The target is the nitrogen fixation protein NifZ from Gammaproteobacteria.

Target sequence: MDVFNARFPTGSEVRVVRNVRNDGSFSGKEKGDLLIEAGETGIVRSSGYFLQNQVIYEVFFPERNRIIGVRDTEVIDASLEWIPCLFRSLDKAYLTLALKMKGEIIAVKGDIVEVQRVYRDLETGKLDYEIEVAGHLVKLDSRALREIEAEPETAASL

Starting nanobody, numbered sequentially like the target: QVQLVESGGGSVQAGGSLRLSCAASGRTSSILLMAWFRQAPGKERENVAVILWSTGRTYYAESVKGRFTISRDNAKNTVYLQMNSLKPEDTAVYYCAALEMRLGPSGGLNDFDYWGQGTQVTVSS

Predicted structure:
Amino acid sequence: MDVFNARFPTGSEVRVVRNVRNDGSFSGKEKGDLLIEAGETGIVRSSGYFLQNQVIYEVFFPERNRIIGVRDTEVIDASLEWIPCLFRSLDKAYLTLALKMKGEIIAVKGDIVEVQRVYRDLETGKLDYEIEVAGHLVKLDSRALREIEAEPETAASL
Amino acid sequence: QVQLVESGGGSVQAGGSLRLSCAASGRTSSILLMAWFRQAPGKERENVAVILWSTGRTYYAESVKGRFTISRDNAKNTVYLQMNSLKPEDTAVYYCAALEMRLGPSGGLNDFDYWGQGTQVTVSS
């Protein structure tokens, strides 16, 4: 029997929403090594409580052939549309639309803004970015921001 | 405790087919999923296919998608791997494995709970 009120019972398919790195407890890899990439899916084997009643899932990831523990806050239902997180706090991005407040345009398409926070709804998978514009904090759907363009050859080298 | 016994391995020409079987016995009610693994000489063991015990949902390694099919016979507690369009690079020892349902974290173990002894598959060109 799994944790009472756990979002994902045994046998559920989940997707990790951020990179999972070895904290030193996974044998055969060095501390800090990437274990699972954001967007990868796995199958819940069990759930339990860890430190301060945090729900932890033990998940088998078939592609990586790994069984690792992930926090409840690190996973969403694998059937949800995967929306990758492109920006972190302090990243710069272009606006894809104009912004209005009280009938006045406060920013236009193509303006460069700085991301303050990132929000992901763990029930829907929706991703929002919070930016500051004209002294206001504005929360926008992830599609309202896009990467500042880089040279194609530079992007291919990563 | 679960015992796994593989059968059906052998030699075949490229383009041929083989069907592997894995009979599970013992306390099979605790099994979450069954999987096939393979290990070629000098290479790491890799997951080939997975089937969830209760639902029959399947997963496949990219290298075998469209060629291999994992299936389950509920009445016989047996899992099969149908291998079609075999290539020399499919040559390996094939292992059946089972992952057990657990209450709470396993304490750091990174491996499947039960393994068969393996069956050799050889694909000649």
């Amino acid at each position: 029997m799994d944790v009472f009120n756990a979002r994902f019972p045994t046998g559920s398919e989940v997707r990790v929403v951020r990179n999972v790195r070895n904290d030193g407890s996974f044998s055969g890899k060095e501390k800090g090594d990437l274990l699972i990439e954001a967007g990868e899916t796995g199958i819940v084997r069990s759930s339990g409580y860890f430190l301060q009643n945090q729900v932890i899932y033990e998940v088998f990831f078939p592609e990586r052939n790994r069984i690792i523990g992930v926090r409840d806050t690190e996973v969403i239902d694998a059937s949800l549309e995967w929306i990758p997180c492109l920006f972190r706090s302090l990243d710069k991005a272009y606006l894809t639309l104009a912004l209005k407040m009280k009938g006045e345009i406060i920013a236009v398409k193509g303006d460069i803004v700085e991301v303050q926070r990132v929000y992901r709804d763990l029930e829907t998978g929706k991703l929002d970015y919070e930016i500051e514009v004209a002294g206001h904090l504005v929360k926008l759907d992830s599609r309202a921001l896009r990467e500042i363009e880089a040279e194609p050859e530079t992007a291919a080298s990563l | 405790q679960v015992q796994l016994v593989e059968s059906g391995g052998g030699s075949v020409q490229a383009g041929g087919s083989l069907r592997l079987s894995c009979a599970a016995s013992g306390r099979t009610s605790s099994i979450l999923l069954m999987a096939w693994f393979r290990q070629a000489p000098g290479k790491e063991r890799e997951n080939v296919a997975v089937i969830l015990w209760s639902t029959g949902r399947t997963y496949y390694a990219e290298s075998v998608k469209g060629r291999f099919t994992i299936s389950r016979d509920n009445a016989k507690n047996t899992v099969y791997l149908q291998m079609n369009s075999l290539k020399p690079e499919d040559t390996a020892v094939y292992y059946c494995a089972a992952l057990e349902m657990r209450l709470g974290p396993s304490g750091g173990l990174n491996d499947f709970d039960y393994w068969g002894q393996g069956t050799q598959v050889t694909v000649s060109s």

All structures and binding changes here are computed predictions, not laboratory measurements.

The first round applies Leu33Phe + Pro105Gln to the starting nanobody, our template. In CDR1, Leu33 rests on the target's Ile43 and Phe60, while Pro105 in CDR3 meets its Gly48. The pair is predicted to be highly detrimental to binding. No reliable pose emerges, but crowding at 33 or a loosened CDR3 could be responsible.

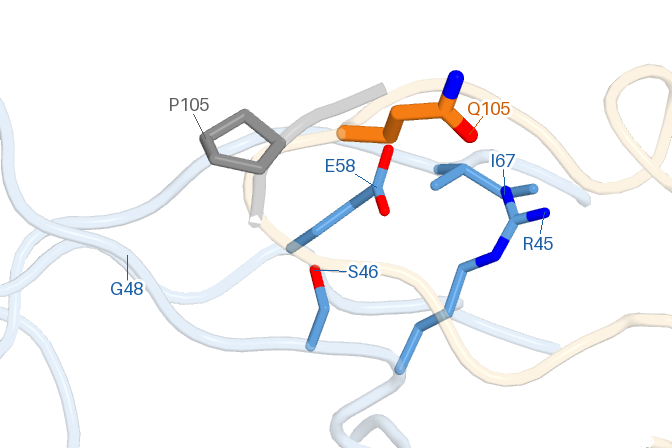
Pro105Gln overlaid on the template's pose near target Gly48 and Glu58, with the old side chain gray, the new one orange and target residues blue. Throughout, dashed lines are the polar contacts of just the one model drawn; the text follows the consensus of the predictions, so the two can differ.

Next comes Leu32Phe + Asn110Arg. Leu32 in CDR1 touches target Thr10 and Arg45, and Asn110 in CDR3 contacts target Phe26 and hydrogen-bonds to Ser27. The variant is expected to lose much of its affinity. Its placement is uncertain, though either larger side chain might fit poorly.

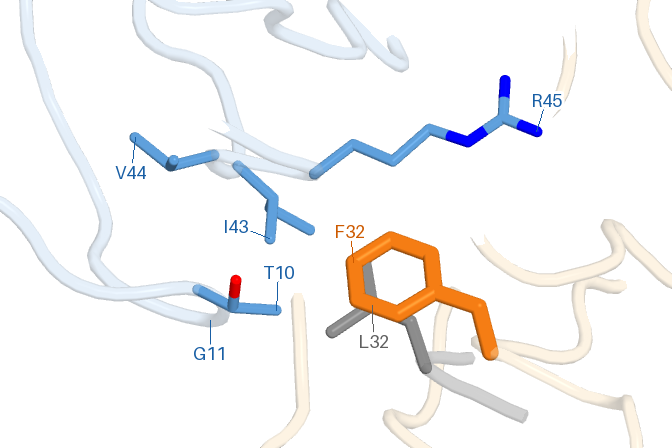
Leu32Phe beside target Thr10, Ile43 and Arg45.

Leu32Met + Leu33Gly changes both CDR1 leucines, which cover target Thr10, Arg45, Ile43 and Phe60. By the model's reckoning, this is a far weaker binder than the template. The model cannot place it confidently. Glycine plausibly strips away hydrophobic packing.

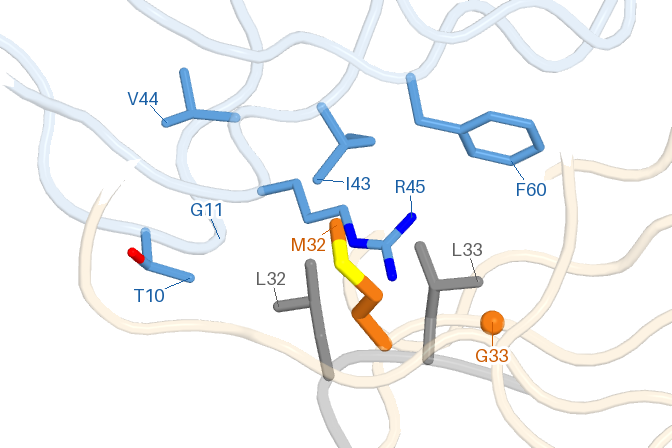
Leu32Met + Leu33Gly near target Thr10, Ile43, Arg45 and Phe60.

Leu32Trp + Tyr59Glu pairs the leucine against target Thr10 and Arg45 with a CDR2 tyrosine that hydrogen-bonds to target Glu13 and lies on Ile43 and Pro62. Carrying both mutations, the binder is predicted to attach much less firmly. There is no dependable pose, but a glutamate near the target's Glu13 could be repelled.

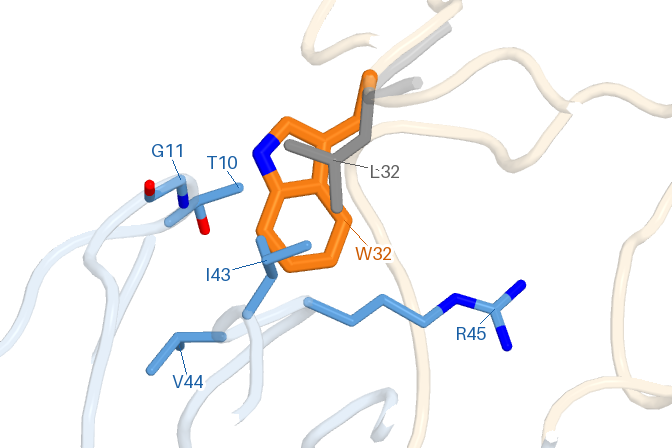
Leu32Trp overlaid on the template's pose by target Thr10 and Arg45.

Leu99Phe + Leu103Phe enlarges two CDR3 residues. Leu99 sits against target Arg45, Phe60 and Ile67, and Leu103 against target Met1. Judged against the template, the pair confers greatly diminished predicted binding. The complex is unresolved, and the space around Leu99 may be too tight for a ring.

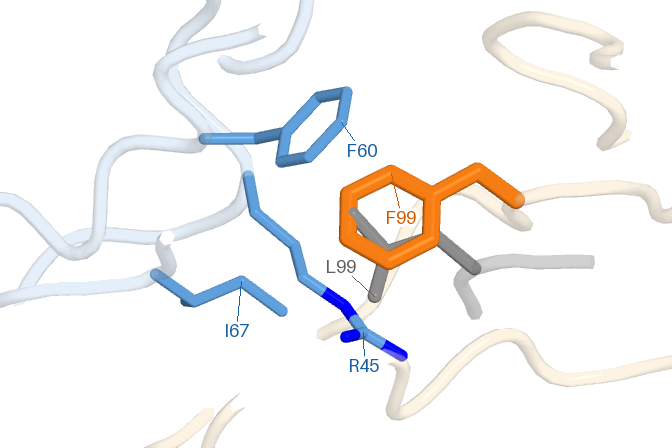
Leu99Phe among target Arg45, Phe60 and Ile67.

Leu99Phe + Arg102Lys alters that same leucine and a CDR3 arginine that leans on target Arg45 despite their like charges. Predicted binding worsens sharply, again without a trustworthy pose. The shared Leu99Phe is a suspect, although it is never tested alone.

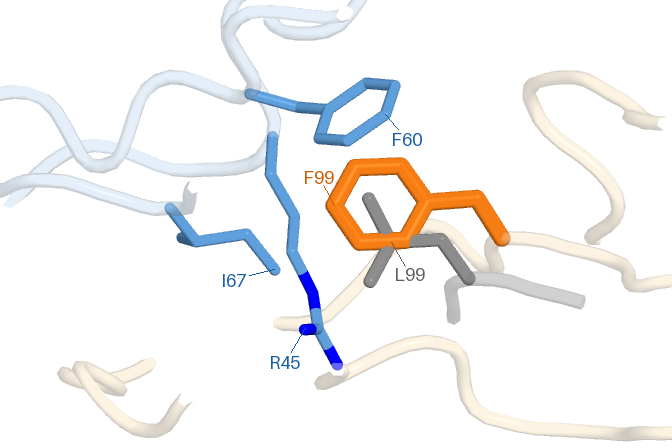
Leu99Phe facing target Arg45, Phe60 and Ile67.

Leu33Val + Asn110Gln shortens the residue on target Ile43 and Phe60 and lengthens the one on target Phe26 and Ser27. The pair is predicted to be beneficial for binding and enters the template. Val33 keeps Phe60 and Gln110 keeps Phe26, but both lose their other contact. The binder's Arg102 gains a backbone hydrogen bond with target Arg45. Leu52 leaves target Ile43, and Tyr59 trades Glu13 and Ile43 for Glu63. A subtle reseating may help, but these contacts do not clearly explain the gain.

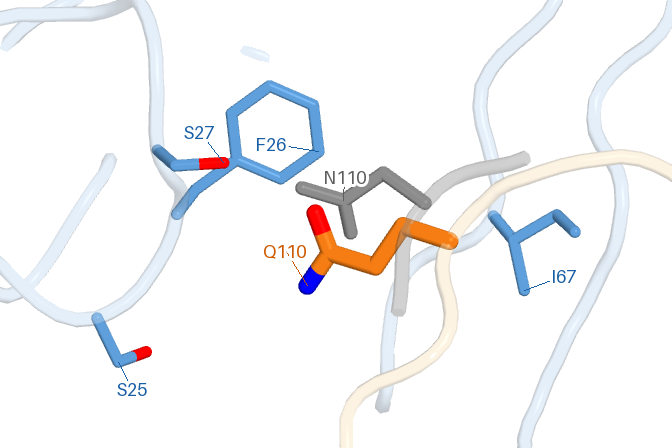
Asn110Gln near target Phe26, Ser27 and Ile67.

Arg102Glu + Phe112Lys replaces the arginine alongside target Arg45 and a CDR3 ring touching target Phe60. The variant is expected to lose affinity heavily, and no clear binding mode remains. Glutamate might seem a natural partner for Arg45, but any benefit could be outweighed by putting lysine against hydrophobic Phe60.

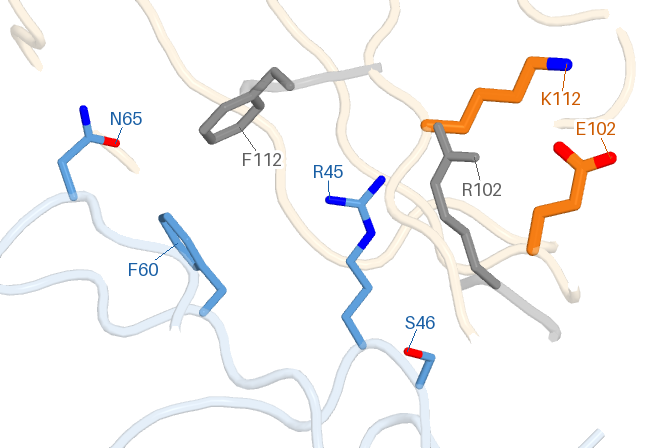
Arg102Glu + Phe112Lys overlaid on the template's pose near target Arg45 and Phe60.

Arg57His + Tyr59Ile turns to CDR2, where Arg57 forms a salt bridge with target Glu13 and Tyr59 touches target Pro62 and Glu63. The model rates this a much weaker binder. His57 hydrogen-bonds to Glu13, and Ile59 retains only Pro62. Val50 and Leu52 gain packing, but Val33 loses target Phe60 and Arg102 its backbone bond. Giving up both a charge pair and a broad ring probably costs more than is recovered.

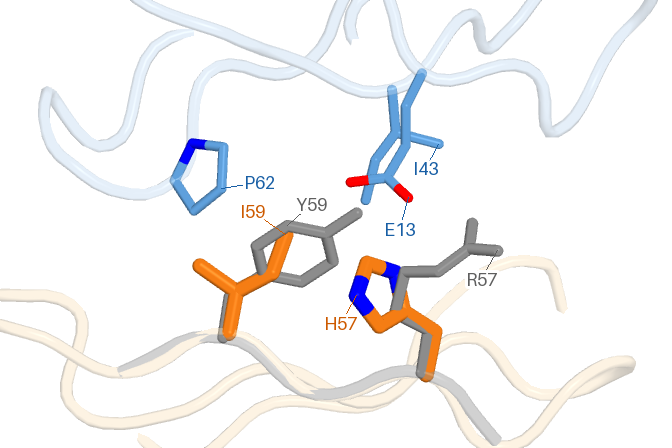
Arg57His + Tyr59Ile by target Glu13, Ile43 and Pro62, with the template overlaid on the new pose.

In Arg102Tyr + Gln110Arg, the original residues contact target Arg45 and Phe26, respectively. This binder is predicted to attach far less firmly. Tyr102 preserves the backbone bond and packs against target Arg45 and Ser46, while Arg110 only grazes target Ser25, Phe26 and Ile67. Arginine at 110 has now featured in two setbacks, suggesting that it suits this partly hydrophobic spot poorly.

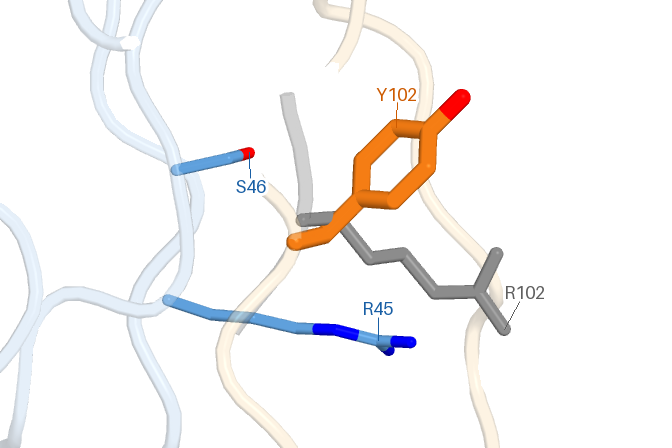
Arg102Tyr beside target Arg45 and Ser46.

Leu99Val + Leu103Tyr changes the leucine now touching target Arg45 and Phe60, and the one on target Met1. Relative to the template, it confers diminished predicted binding. Tyr103 still meets Met1, but Val99 reaches only Phe60, so valine may be too short.

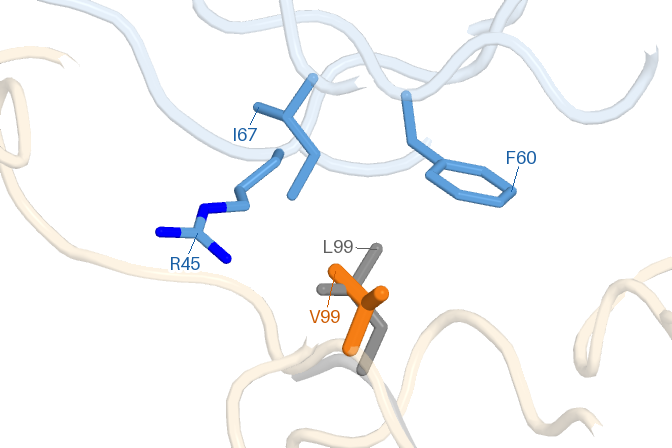
Leu99Val near target Arg45, Phe60 and Ile67.

Met101Lys + Leu103Pro addresses the target's N-terminus, where both CDR3 residues touch Met1 and Met101 also touches Thr10. Predicted binding improves, and both mutations join the template. Lys101 keeps Thr10, and Pro103 makes a backbone hydrogen bond with Met1, although the binder's Ser106 loses its backbone bond to target Glu58. Proline may steady the loop, but its contribution cannot be separated from the lysine's.

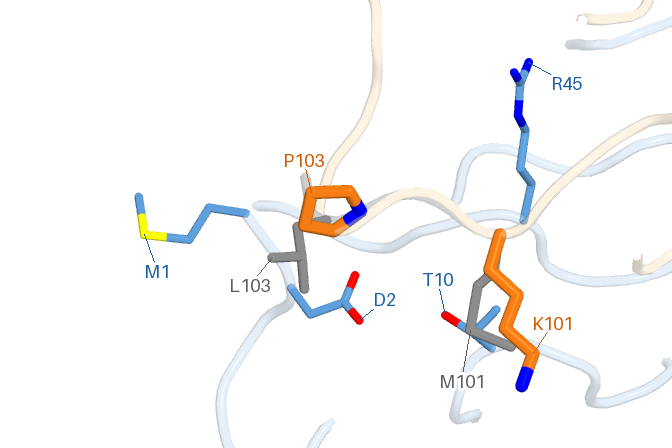
Met101Lys + Leu103Pro near target Met1, Asp2 and Thr10.

Arg57Gly + Phe112Pro removes the side chains that pair with target Glu13 and rest on target Phe60. It is predicted to be severely detrimental, leaving no credible pose. Losing a salt bridge and an aromatic contact together is a likely cause.

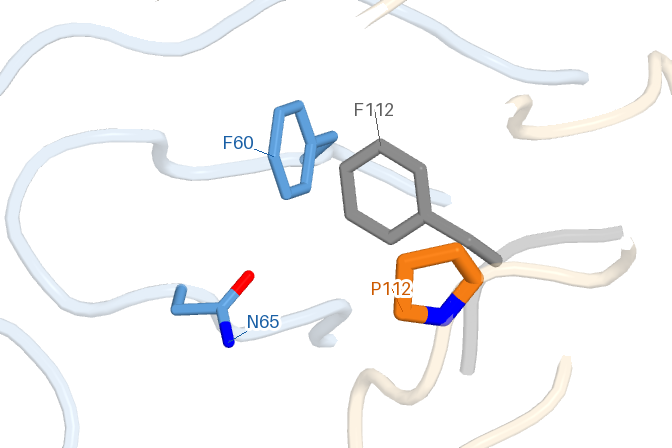
Phe112Pro near target Phe60 and Asn65.

Pro105Arg + Asp113Tyr replaces the proline on target Ser47 and Gly48 and the CDR3 aspartate salt-bridged to target Arg45. The variant is expected to suffer a large loss of affinity. Arg105 merely brushes target Glu58, and Tyr113 hydrogen-bonds to target Asn65 instead. Leu32 also loses target Thr10, and Phe112 loses Phe60. One new hydrogen bond seems poor compensation for the missing charge pair and packing.

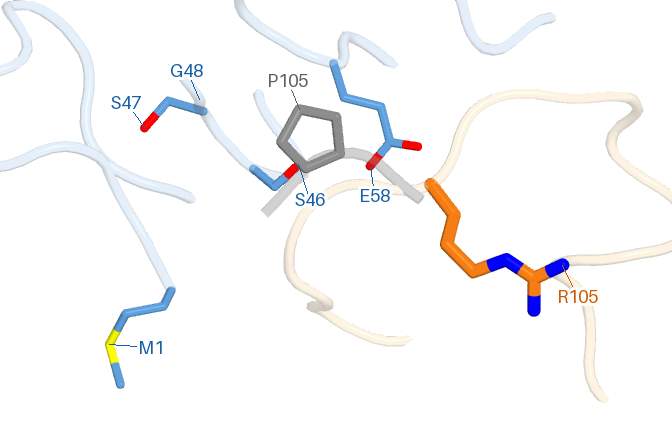
Pro105Arg near target Ser47, Gly48 and Glu58.

Tyr59Trp + Leu109Asp changes the tyrosine on target Pro62 and Glu63 and a CDR3 leucine that only skims target Arg45 and Glu58. By the model's reckoning, this is a stronger binder, and it becomes the template. Trp59 spans target Glu13, Ile43 and Pro62, while Asp109 hydrogen-bonds to target Ser27. Leu52, Leu99 and Pro105 add contacts with target Ile43, Ile67 and Ser46, respectively, though Leu32 loses Thr10 and Arg102 its backbone bond. The wider ring, the new polar contact or both may account for the gain.

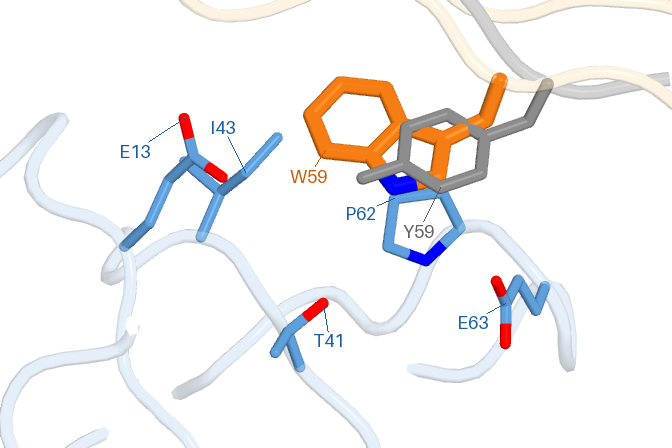
Tyr59Trp beside target Glu13, Ile43 and Pro62.

Leu52Met + Leu99Pro alters the CDR2 leucine on target Ile43 and the CDR3 leucine on target Arg45, Phe60 and Ile67. The binder is predicted to attach much less firmly and has no settled pose. Proline could both distort CDR3 and leave leucine's space unfilled.

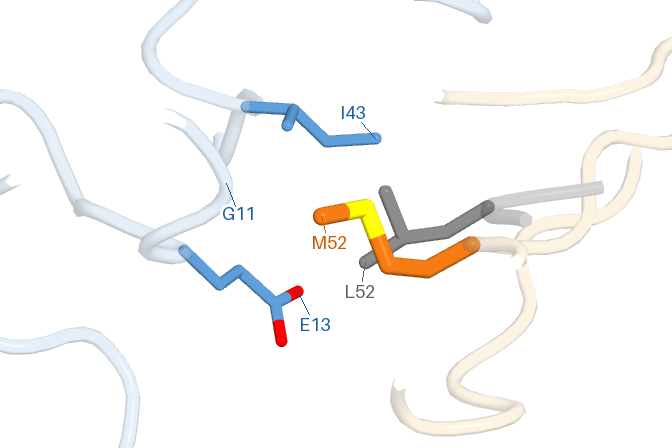
Leu52Met near target Glu13 and Ile43.

Leu99Val + Gly107Glu again changes the leucine on those three target residues, along with a CDR3 glycine that scarcely meets target Glu58. Against the template, it confers greatly diminished predicted binding. Val99 keeps only Arg45, and Glu107 finds no lasting partner. Glu100 loses its backbone bond to target Arg45, and Pro105 loses Ser46. Valine again seems too short, and glutamate may be unwelcome near Glu58.

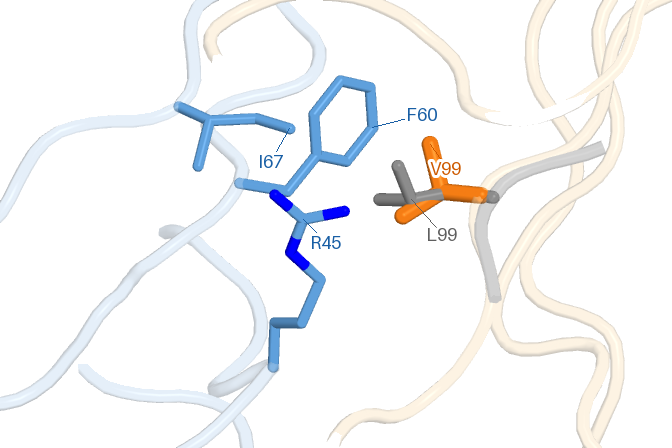
Leu99Val facing target Arg45, Phe60 and Ile67.

The best design carries Leu33Val + Tyr59Trp + Met101Lys + Leu103Pro + Leu109Asp + Asn110Gln. It is predicted to bind far better than the starting nanobody, with a confidently modelled interface.

Final sequence: QVQLVESGGGSVQAGGSLRLSCAASGRTSSILVMAWFRQAPGKERENVAVILWSTGRTWYAESVKGRFTISRDNAKNTVYLQMNSLKPEDTAVYYCAALEKRPGPSGGDQDFDYWGQGTQVTVSS

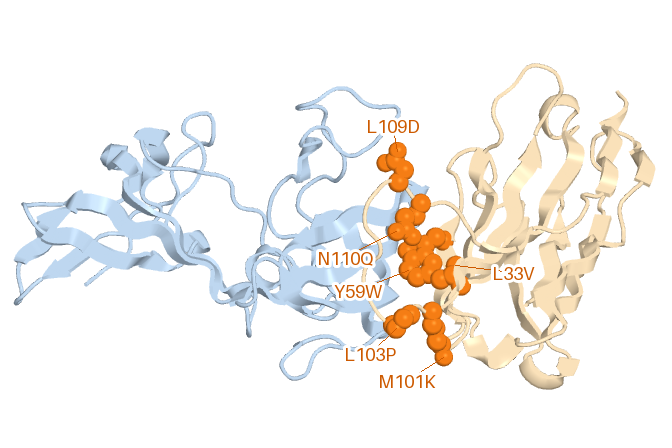
The final complex, with the target pale blue, the binder pale orange and the mutated side chains as orange spheres.

The predictions favor close hydrophobic cover of the target's Ile43, Phe60, Pro62 and Ile67. On the binder, that means leucine at 32, 52 and 99, valine at 33 and 50, tryptophan at 59 and phenylalanine at 112. Around this patch, they favor retaining the salt bridges from Arg57 to target Glu13 and from Asp113 to target Arg45. In CDR3, Pro105 lies along target Ser46 to Gly48, Ser106 hydrogen-bonds to target Glu58, and Asp109 to target Ser27. Lys101 on target Thr10, proline at 103 and a neutral Gln110 on target Ile67 complete the preferred loop.

The predictions disfavor resizing Leu99, replacing Leu32, Arg57, Pro105 or Phe112, placing arginine at 110, and giving up the ring at 59. Every substitution of Arg102 also accompanies a predicted loss, despite its like charge with target Arg45. Because all mutations are made in pairs, each single-position preference remains an inference.